Designing an antibody against an LprI-like protein

The target, an LprI-like lysozyme inhibitor domain protein from Paracoccaceae: MTRPILSATLLCLWALPALSQTPDCANTMVQYELNICAEMDWQEADDDLNRAYKEVMAEMKAMDTNLPPELQGAEDALRSAQRAWIDYRDANCSTAGFQMRGGSAERLVVYGCLRQMTLERTEELRALVAF

The starting antibody Fv: VH: EVQLLESGGGVVQPGGSLRLSCAASGFTLSNHTMNWVRQAPGRGLEWVSAIRRRDGKTYYADSVKGRFTISRDNSKNTLYLQMNSLRAEDTAVYYCAKESYQEIVSGVTTVMDYWGQGTLVTVSS VL: DIVMTQSPLSLPVTPGEPASISCRSSQSLLNTMGKNKLDWYLQKPGQSPQLLIYLASNRASGVPDRFSGSGSGTDFTLKISRVEAEDVGVYYCMQAFVHPYTFGQGTRLEIK

Modelled complex:
């Protein structure tokens, strides 16, 4: 009883060189790629937050320049608030990730939470100086 | 293989207009943030504009804001820079640059890792 | 806009010797994800810029290990442990922390 043997070399020799690692975020259904895309979305929200923070910090510094020394503190208050917000964001989104604890979607839930909180914080910061 | 090919450069008078094109191949344009970066003769690099992946949010350097418009045509996989009200200081080689993600131990980032060969714009009376 | 300041602007080097380029930003480049958004580019004579280092210290694909980046916050350094003739060109740091992105003035590395 003879069975044809397929050469393994035919299957292996056509491997492509290393390709772009950026997933097709519009169309992917692969969990690993979905997690990468969610982290990239969070990074974009963080970039927008950093721009808002820079603008608001400039206004806080200007406010302090126009105050007597004993009444100054706007810059320090904003810096303190942002540091506390970062700690809260991380803890809050770790908590949210427990909805999917131990599953492949845990990271997706965490990144979605981080993104949403970052978008909301950006709006909060812009509201401080929108007028 | 990723390729970026700029075109549309040339000589134009001050106050004139020009549209640059960047033909992309080897990747889906709308899945990547795209940038224009320019370099005046004998000078350093200056970032000009970007269009963000997927949602297409646009960003401009202050020196070009209101005069230049970045756009993309996803059906042609082509990036554009419409340049209006051109000035002598806009004379430069214009590069398009693609951002790609990179994995690091602590997560991911995006970087301008592919650049075209550039197209020369000369604004001269 | 974030101002990026490089020094030196001109760097003549004897082959085989080390080189060091400084880059300083007018404000911190550390984002809320804990990443220093500082990239280094090399533009060799007659070529387009190429990515060399990203996030202050990560070598781009194909970049020799004689190149290293370091620094955090506002102060960053690119080092070349042993300069080779192929390393000539202009080195730029760029902040990718916020739009608009901004480059340093460039450091021209030359063989003397």
């Amino acid at each position: 009883m003879t069975r044809p043997i397929l050469s393994a070399t035919l299957l292996c020799l056509w491997a492509l060189p290393a390709l772009s690692q950026t997933p097709d975020c519009a169309n992917t259904m692969v969990q690993y790629e979905l997690n990468i895309c969610a982290e990239m979305d969070w990074q974009e929200a963080d970039d927008d937050l950093n721009r808002a923070y820079k603008e608001v910090m400039a206004e806080m510094k200007a406010m302090d320049t126009n105050l007597p020394p004993e009444l100054q503190g706007a810059e320090d208050a904003l810096r303190s608030a942002q540091r506390a917000w970062i700690d809260y964001r991380d803890a809050n989104c770790s908590t949210a990730g427990f909805q999917m604890r131990g599953g492949s979607a845990e990271r997706l839930v965490v990144y979605g939470c981080l993104r949403q909180m970052t978008l909301e914080r950006t709006e909060e910061l812009r509201a401080l100086v929108a007028f | 293989e990723v390729q970026l090919l700029e075109s549309g450069g040339g000589v134009v008078q001050p106050g004139g207009s020009l549209r640059l094109s960047c033909a992309a191949s080897g990747f889906t344009l709308s899945n990547h943030t795209m940038n224009w970066v320019r370099q005046a003769p004998g000078r350093g690099l200056e970032w000009v504009s970007a269009i963000r992946r997927r949602d297409g949010k646009t960003y401009y350097a202050d020196s070009v804001k209101g005069r230049f418009t970045i756009s993309r045509d996803n059906s042609k996989n082509t990036l554009y820079l419409q340049m209006n009200s051109l000035r002598a200081e806009d004379t430069a080689v214009y590069y398009c640059a693609k951002e790609s993600y990179q994995e690091i131990v602590s997560g991911v980032t995006t970087v301008m890792d592919y650049w075209g060969q550039g197209t020369l714009v000369t604004v001269s009376s | 806009d974030i101002v990026m300041t490089q020094s030196p602007l001109s760097l003549p080097v004897t082959p085989g010797e080390p080189a060091s380029i400084s880059c300083r930003s007018s404000q911190s480049l550390l984002n809320t994800m804990g990443k220093n958004k500082l990239d280094w580019y090399l533009q060799k004579p007659g070529q387009s810029p190429q990515l060399l280092i990203y996030l202050a210290s990560n070598r781009a694909s194909g970049v020799p290990d004689r190149f290293s980046g370091s620094g955090s916050g506002t102060d960053f350094t690119l080092k070349i442990s042993r300069v080779e003739a192929e390393d000539v060109g202009v080195y730029y740091c760029m902040q990718a922390f916020v739009h608009p992105y901004t480059f340093g003035q460039g450091t021209r590395l030359e063989i003397k």

Numbering is sequential along each chain. Antibody residues are marked heavy or light; all others belong to the target.

The site is an acidic helical face, from I36 to K54, flanked by a loop around T22 and by I86 and R89. Heavy R52, R53, R54 and K57 form salt bridges among the target's D41, E44 and D48. Heavy CDR-H1 and CDR-H3 reach the loop, while light CDR-L1 lies against W42, Q43, D46 and R89.

All structures here, and all verdicts on binding, come from computation rather than experiment. Each variant is compared with its parent, the best design so far.

1. Heavy S100D, light K37A and light V98I together are predicted to bind far worse. In the parent, heavy S100 grazes T22, light K37 grazes Q43, and light V98 rests on N50 and R51. The variant has no reliable pose, so the cause cannot be traced.

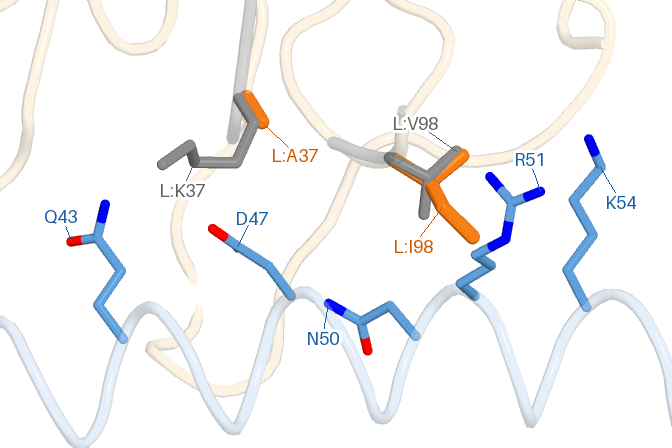
Light V98I and K37A on the parent's pose near target Q43, N50 and R51, with old side chains gray, new ones orange and target residues blue. Dashes in these pictures mark polar contacts in a single prediction; some don't hold up in repeat predictions, and the text doesn't count them.

2. With heavy H32N, heavy R52Y and light M33I, predicted binding is worse. Heavy N32 hydrogen-bonds to T22, and light I33 keeps the methionine's contacts. Heavy Y52 trades salt bridges to E44 and D48 for a hydrogen bond to D47, and light K35 loses its bridge to E39. Weaker charge pairing may contribute, but no edit is isolated.

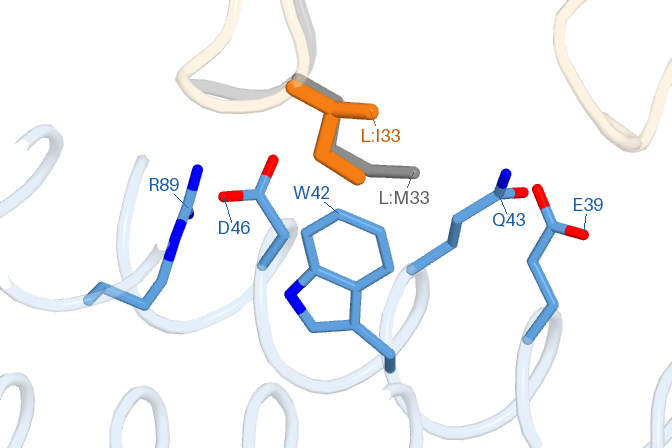
Light M33I beside target W42, Q43 and D46.

3. Heavy T33Y, R53Y and V108Y give a variant predicted to bind far worse, with no dependable pose. Heavy T33 originally skims E44, heavy R53 pairs with D41 and E44, and heavy V108 lies against E39. Three bulky rings may crowd the helix while removing a useful charge.

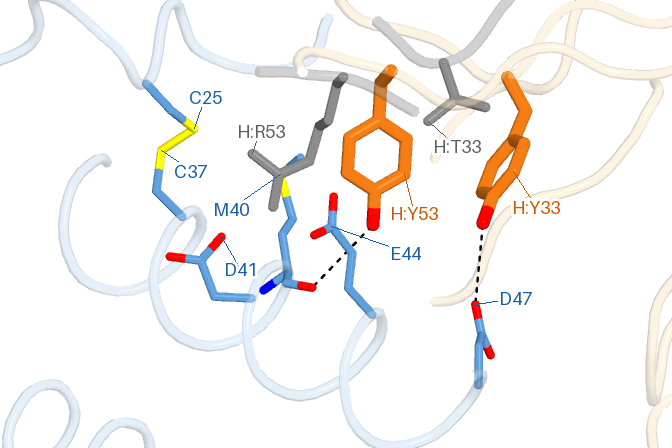
Heavy R53Y and T33Y near target M40, D41 and E44.

4. Light T32Y alone is predicted to bind far worse. The threonine hydrogen-bonds to D46 and R89, also engages R89 through its backbone, and touches I86. Tyrosine retains only the I86 contact, and new hydrogen bonds elsewhere do not compensate. Its hydroxyl probably sits too far out to replace threonine's.

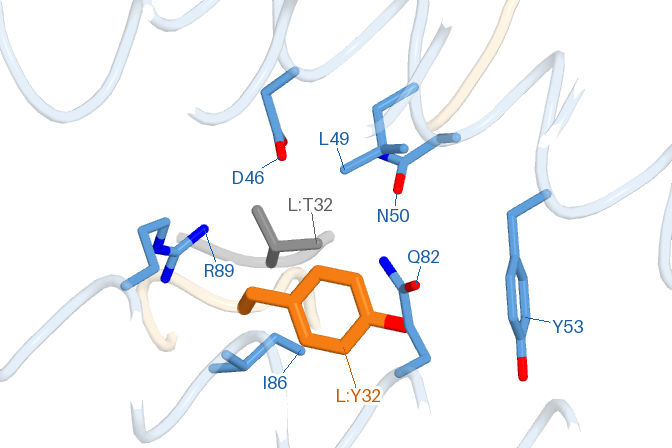
Light T32Y among target D46, I86 and R89.

5. Heavy Y101V is predicted to bind better and becomes the parent. Tyrosine spreads across Q21, T22, P23, I36 and M40, hydrogen-bonding to the Q21 backbone. Valine touches just T22 and M40 and makes a backbone hydrogen bond to T22. Meanwhile heavy E103 gains packing against target Y32, and heavy V108 against I36, suggesting that the smaller residue lets CDR-H3 settle closer.

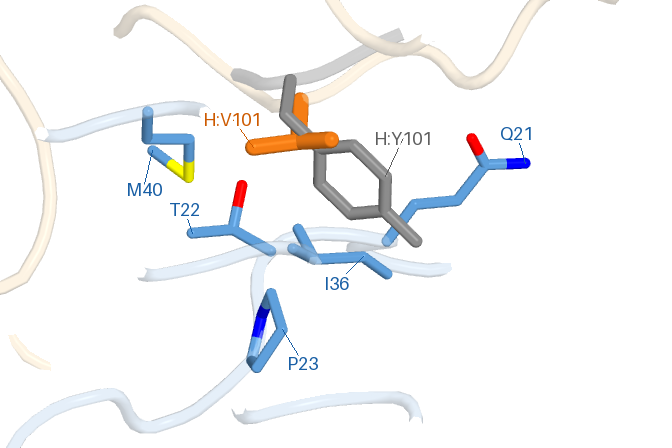
Heavy Y101V near target T22, P23, I36 and M40.

6. Combining heavy Y59K, light M33D and light K35H yields far worse predicted binding and no trustworthy pose. In the parent, heavy Y59 hydrogen-bonds to D48, light M33 covers W42, Q43 and D46, and light K35 pairs with E39. An aspartate beside D46 could be repelled, though any of the edits may be responsible.

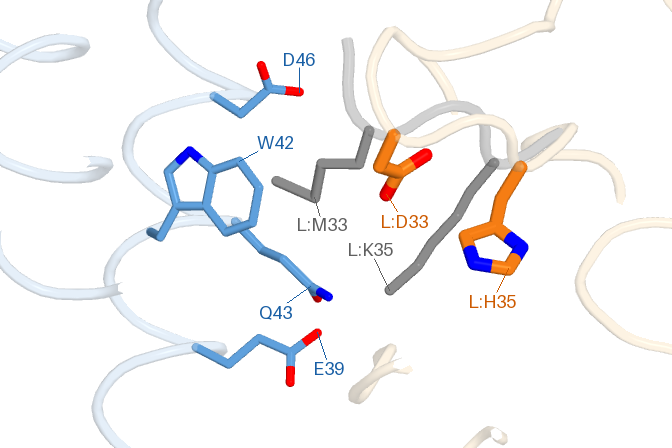
Light M33D and K35H on the parent's pose, near target E39, W42 and D46.

7. Heavy G107L is predicted to bind worse. Leucine, like glycine, only brushes E39, while heavy V108 loses its backbone hydrogen bond to Q43 and heavy E103 its packing on target Y32. Glycine may permit a loop shape that supports these neighbours.

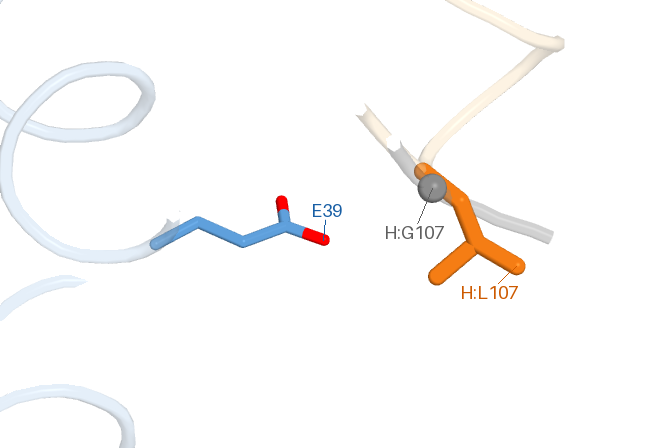
Heavy G107L beside target E39.

8. The variant carrying heavy G107T, heavy V108T and light F97S is predicted to bind far worse and finds no convincing pose. It replaces that same glycine and puts polar side chains where heavy V108 meets I36 and E39 and light F97 meets N50. Altered loop shape and lost packing are both plausible causes.

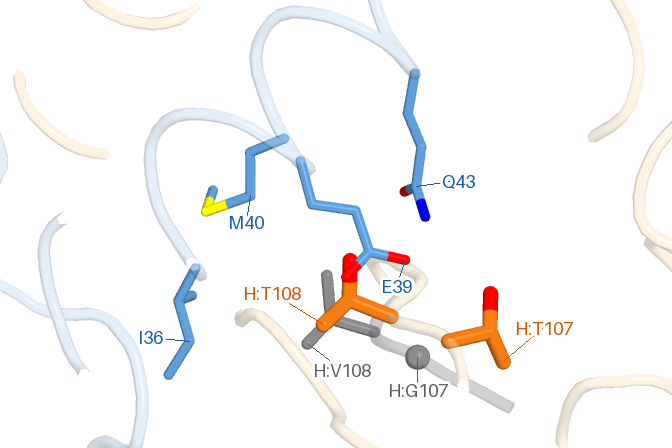
Heavy V108T and G107T on the parent's pose, near target I36, E39 and Q43.

9. Heavy I104L leaves predicted binding about the same, and the parent stays. Neither side chain holds a steady contact with the target. The salt bridge from light K35 to E39 disappears, which suggests it contributes little.

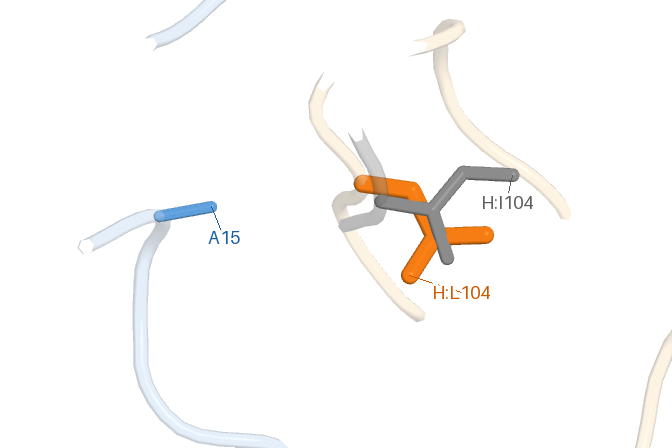
Heavy I104L near target A15, with the parent laid onto the variant's pose.

10. Light M33I, now on its own, is predicted to bind about as well as the parent and is not kept. Isoleucine lies against W42, Q43 and D46 just as methionine does, so either hydrophobic shape seems to serve.

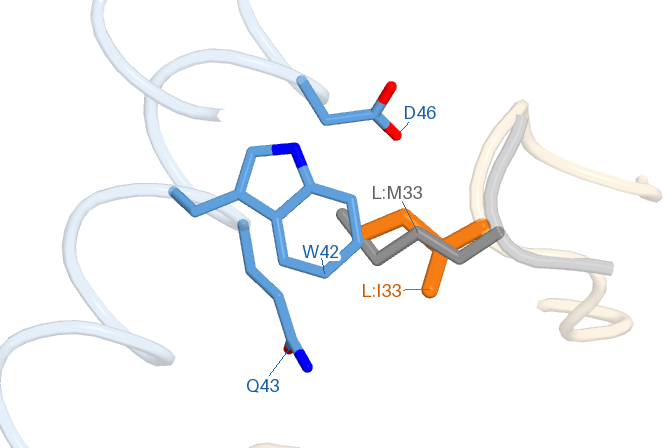
Light M33I against target W42, Q43 and D46.

11. Heavy R52H with light N31S and F97Y makes little difference to predicted binding, so the parent stands. Heavy H52 gives up the salt bridges to E44 and D48 but packs against E44 and hydrogen-bonds to D47. Light S31 loses faint contacts with D46 and N50, and light Y97 makes a backbone hydrogen bond to N50. Heavy R53 and R54 gain backbone hydrogen bonds to E44, perhaps offsetting the lost bridges.

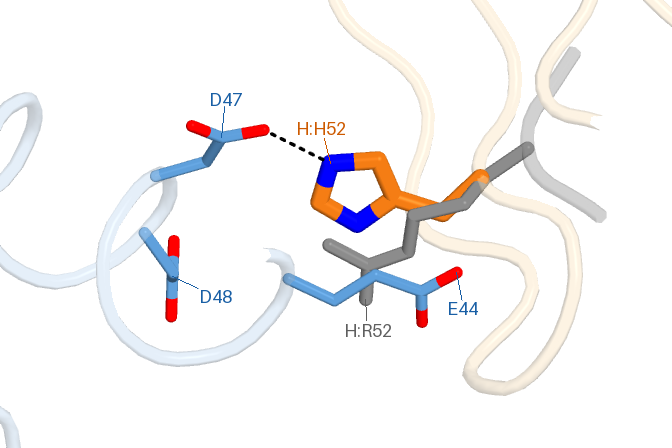
Heavy R52H near target E44, D47 and D48.

12. Heavy R52E is predicted to bind worse. Both of the arginine's salt bridges vanish, the glutamate sits close to E44, and heavy Y59 shifts its hydrogen bond from D48 to R51. Since histidine was tolerated in the previous combination, repulsion may matter more than losing arginine itself.

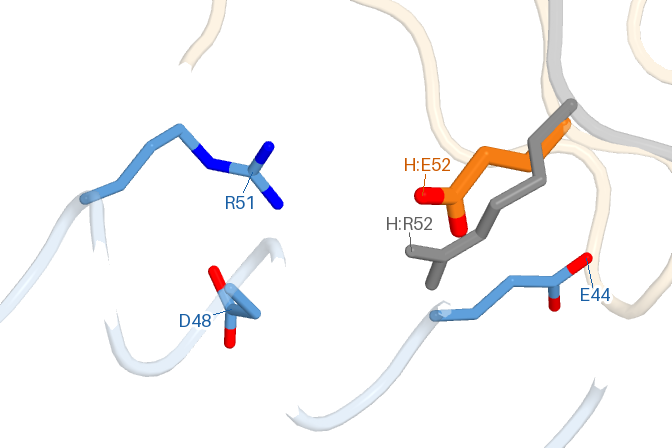
Heavy R52E near target E44, D48 and R51.

13. For heavy V101I, heavy E103K and light K35Y, the prediction is worse binding. Heavy I101 reaches I36 but loses the backbone hydrogen bond to T22. Heavy K103 leaves target Y32, and light Y35 cannot form the bridge to E39. Heavy N31 also loses its hydrogen bonds to the P23 and C25 backbone, so a loosened grip on the target loop may be involved.

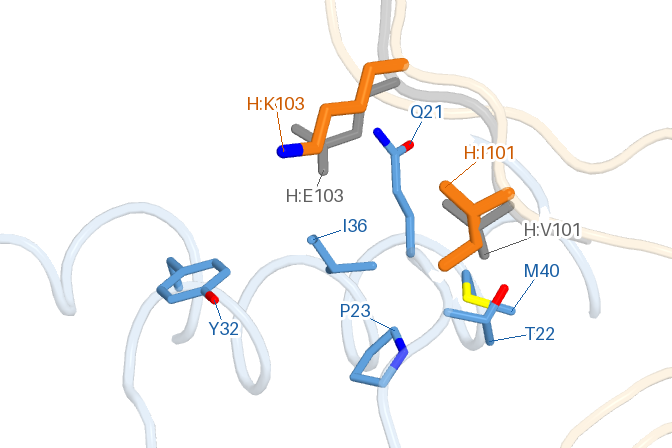
Heavy V101I and E103K near target T22, Y32, I36 and M40.

14. Heavy E103P, light M33I and light H99Y are predicted to bind better, and all pass into the new parent. The contacts do not explain why. Heavy P103 abandons target Y32, light I33 keeps the same partners, and light Y99, like histidine, only grazes R51. Salt bridges from heavy R52 to E44 and light K35 to E39 are lost. Proline might stiffen CDR-H3 or help by removing a negative charge, but the gain belongs to the combination.

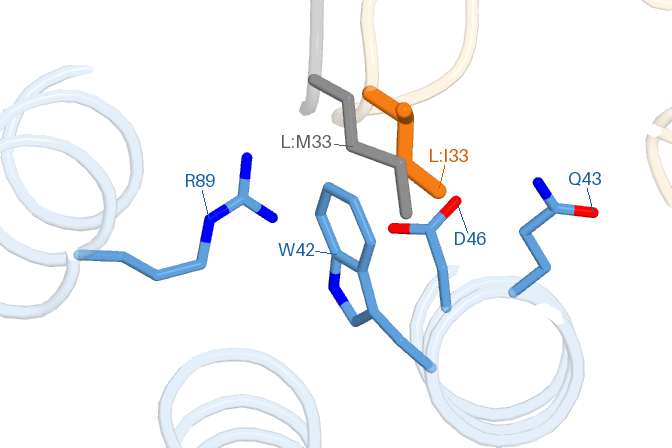
Light M33I near target W42, Q43, D46 and R89.

15. Predicted binding is worse with heavy N31G. Asparagine hydrogen-bonds to the P23 backbone, whereas glycine merely skims T22. Heavy R54 also slips off C25 and nears the like-charged R115. Although heavy R52 regains its bridge to E44, the lost hold on the loop appears to count for more.

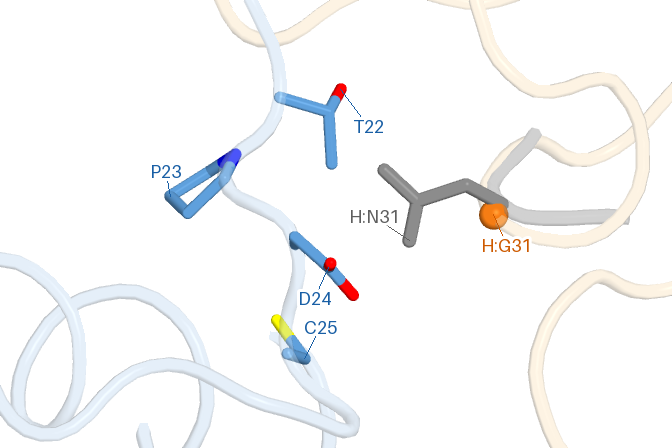
Heavy N31G beside target T22, P23, D24 and C25.

16. Heavy N31Y, heavy V101L and light V98Y are predicted to bind far worse, with no credible pose. Larger side chains replace heavy N31 at P23, heavy V101 at T22 and M40, and light V98 at N50. Crowding is a reasonable guess, though the edits cannot be separated.

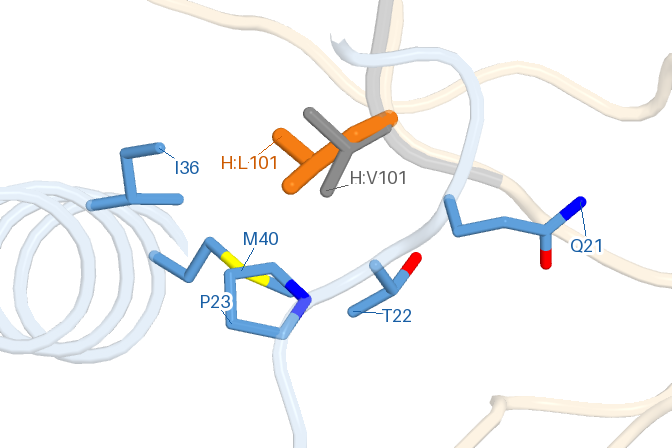
Heavy V101L on the parent's pose, near target T22, I36 and M40.

The best design is variant 14, carrying heavy Y101V and E103P with light M33I and H99Y. Its interface is confidently modelled, and it is predicted to bind better than the start.

Its sequence: VH: EVQLLESGGGVVQPGGSLRLSCAASGFTLSNHTMNWVRQAPGRGLEWVSAIRRRDGKTYYADSVKGRFTISRDNSKNTLYLQMNSLRAEDTAVYYCAKESVQPIVSGVTTVMDYWGQGTLVTVSS VL: DIVMTQSPLSLPVTPGEPASISCRSSQSLLNTIGKNKLDWYLQKPGQSPQLLIYLASNRASGVPDRFSGSGSGTDFTLKISRVEAEDVGVYYCMQAFVYPYTFGQGTRLEIK

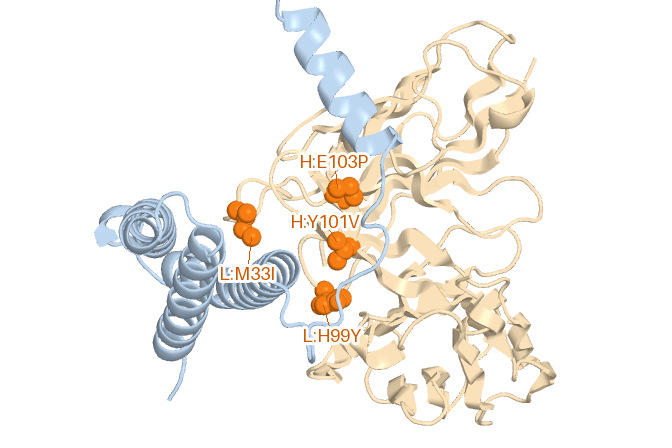
The final complex, with the target pale blue, the antibody pale orange and side chains changed from the start as orange spheres.

For this target, the predictions favor compact side chains at the close contacts: threonine at light 32 to bond with D46 and R89, valine at heavy 101 against T22 and M40, and asparagine at heavy 31 for the P23 backbone. Glycine at heavy 107 seems to help heavy V108 lie along I36, E39 and Q43. Light 33 accepts methionine or isoleucine against W42, and light F97 and V98 cover N50.

The acidic patch of D41, E44 and D48 is met by heavy R52, R53, R54 and K57, although heavy 52 can take histidine in combination and the bridge to E39 appears dispensable. The predictions argue against an acid at heavy 52, bulk at light 32 or heavy 107, and stripping the side chain from heavy 31. Here they favor a close fit over simply adding contacts.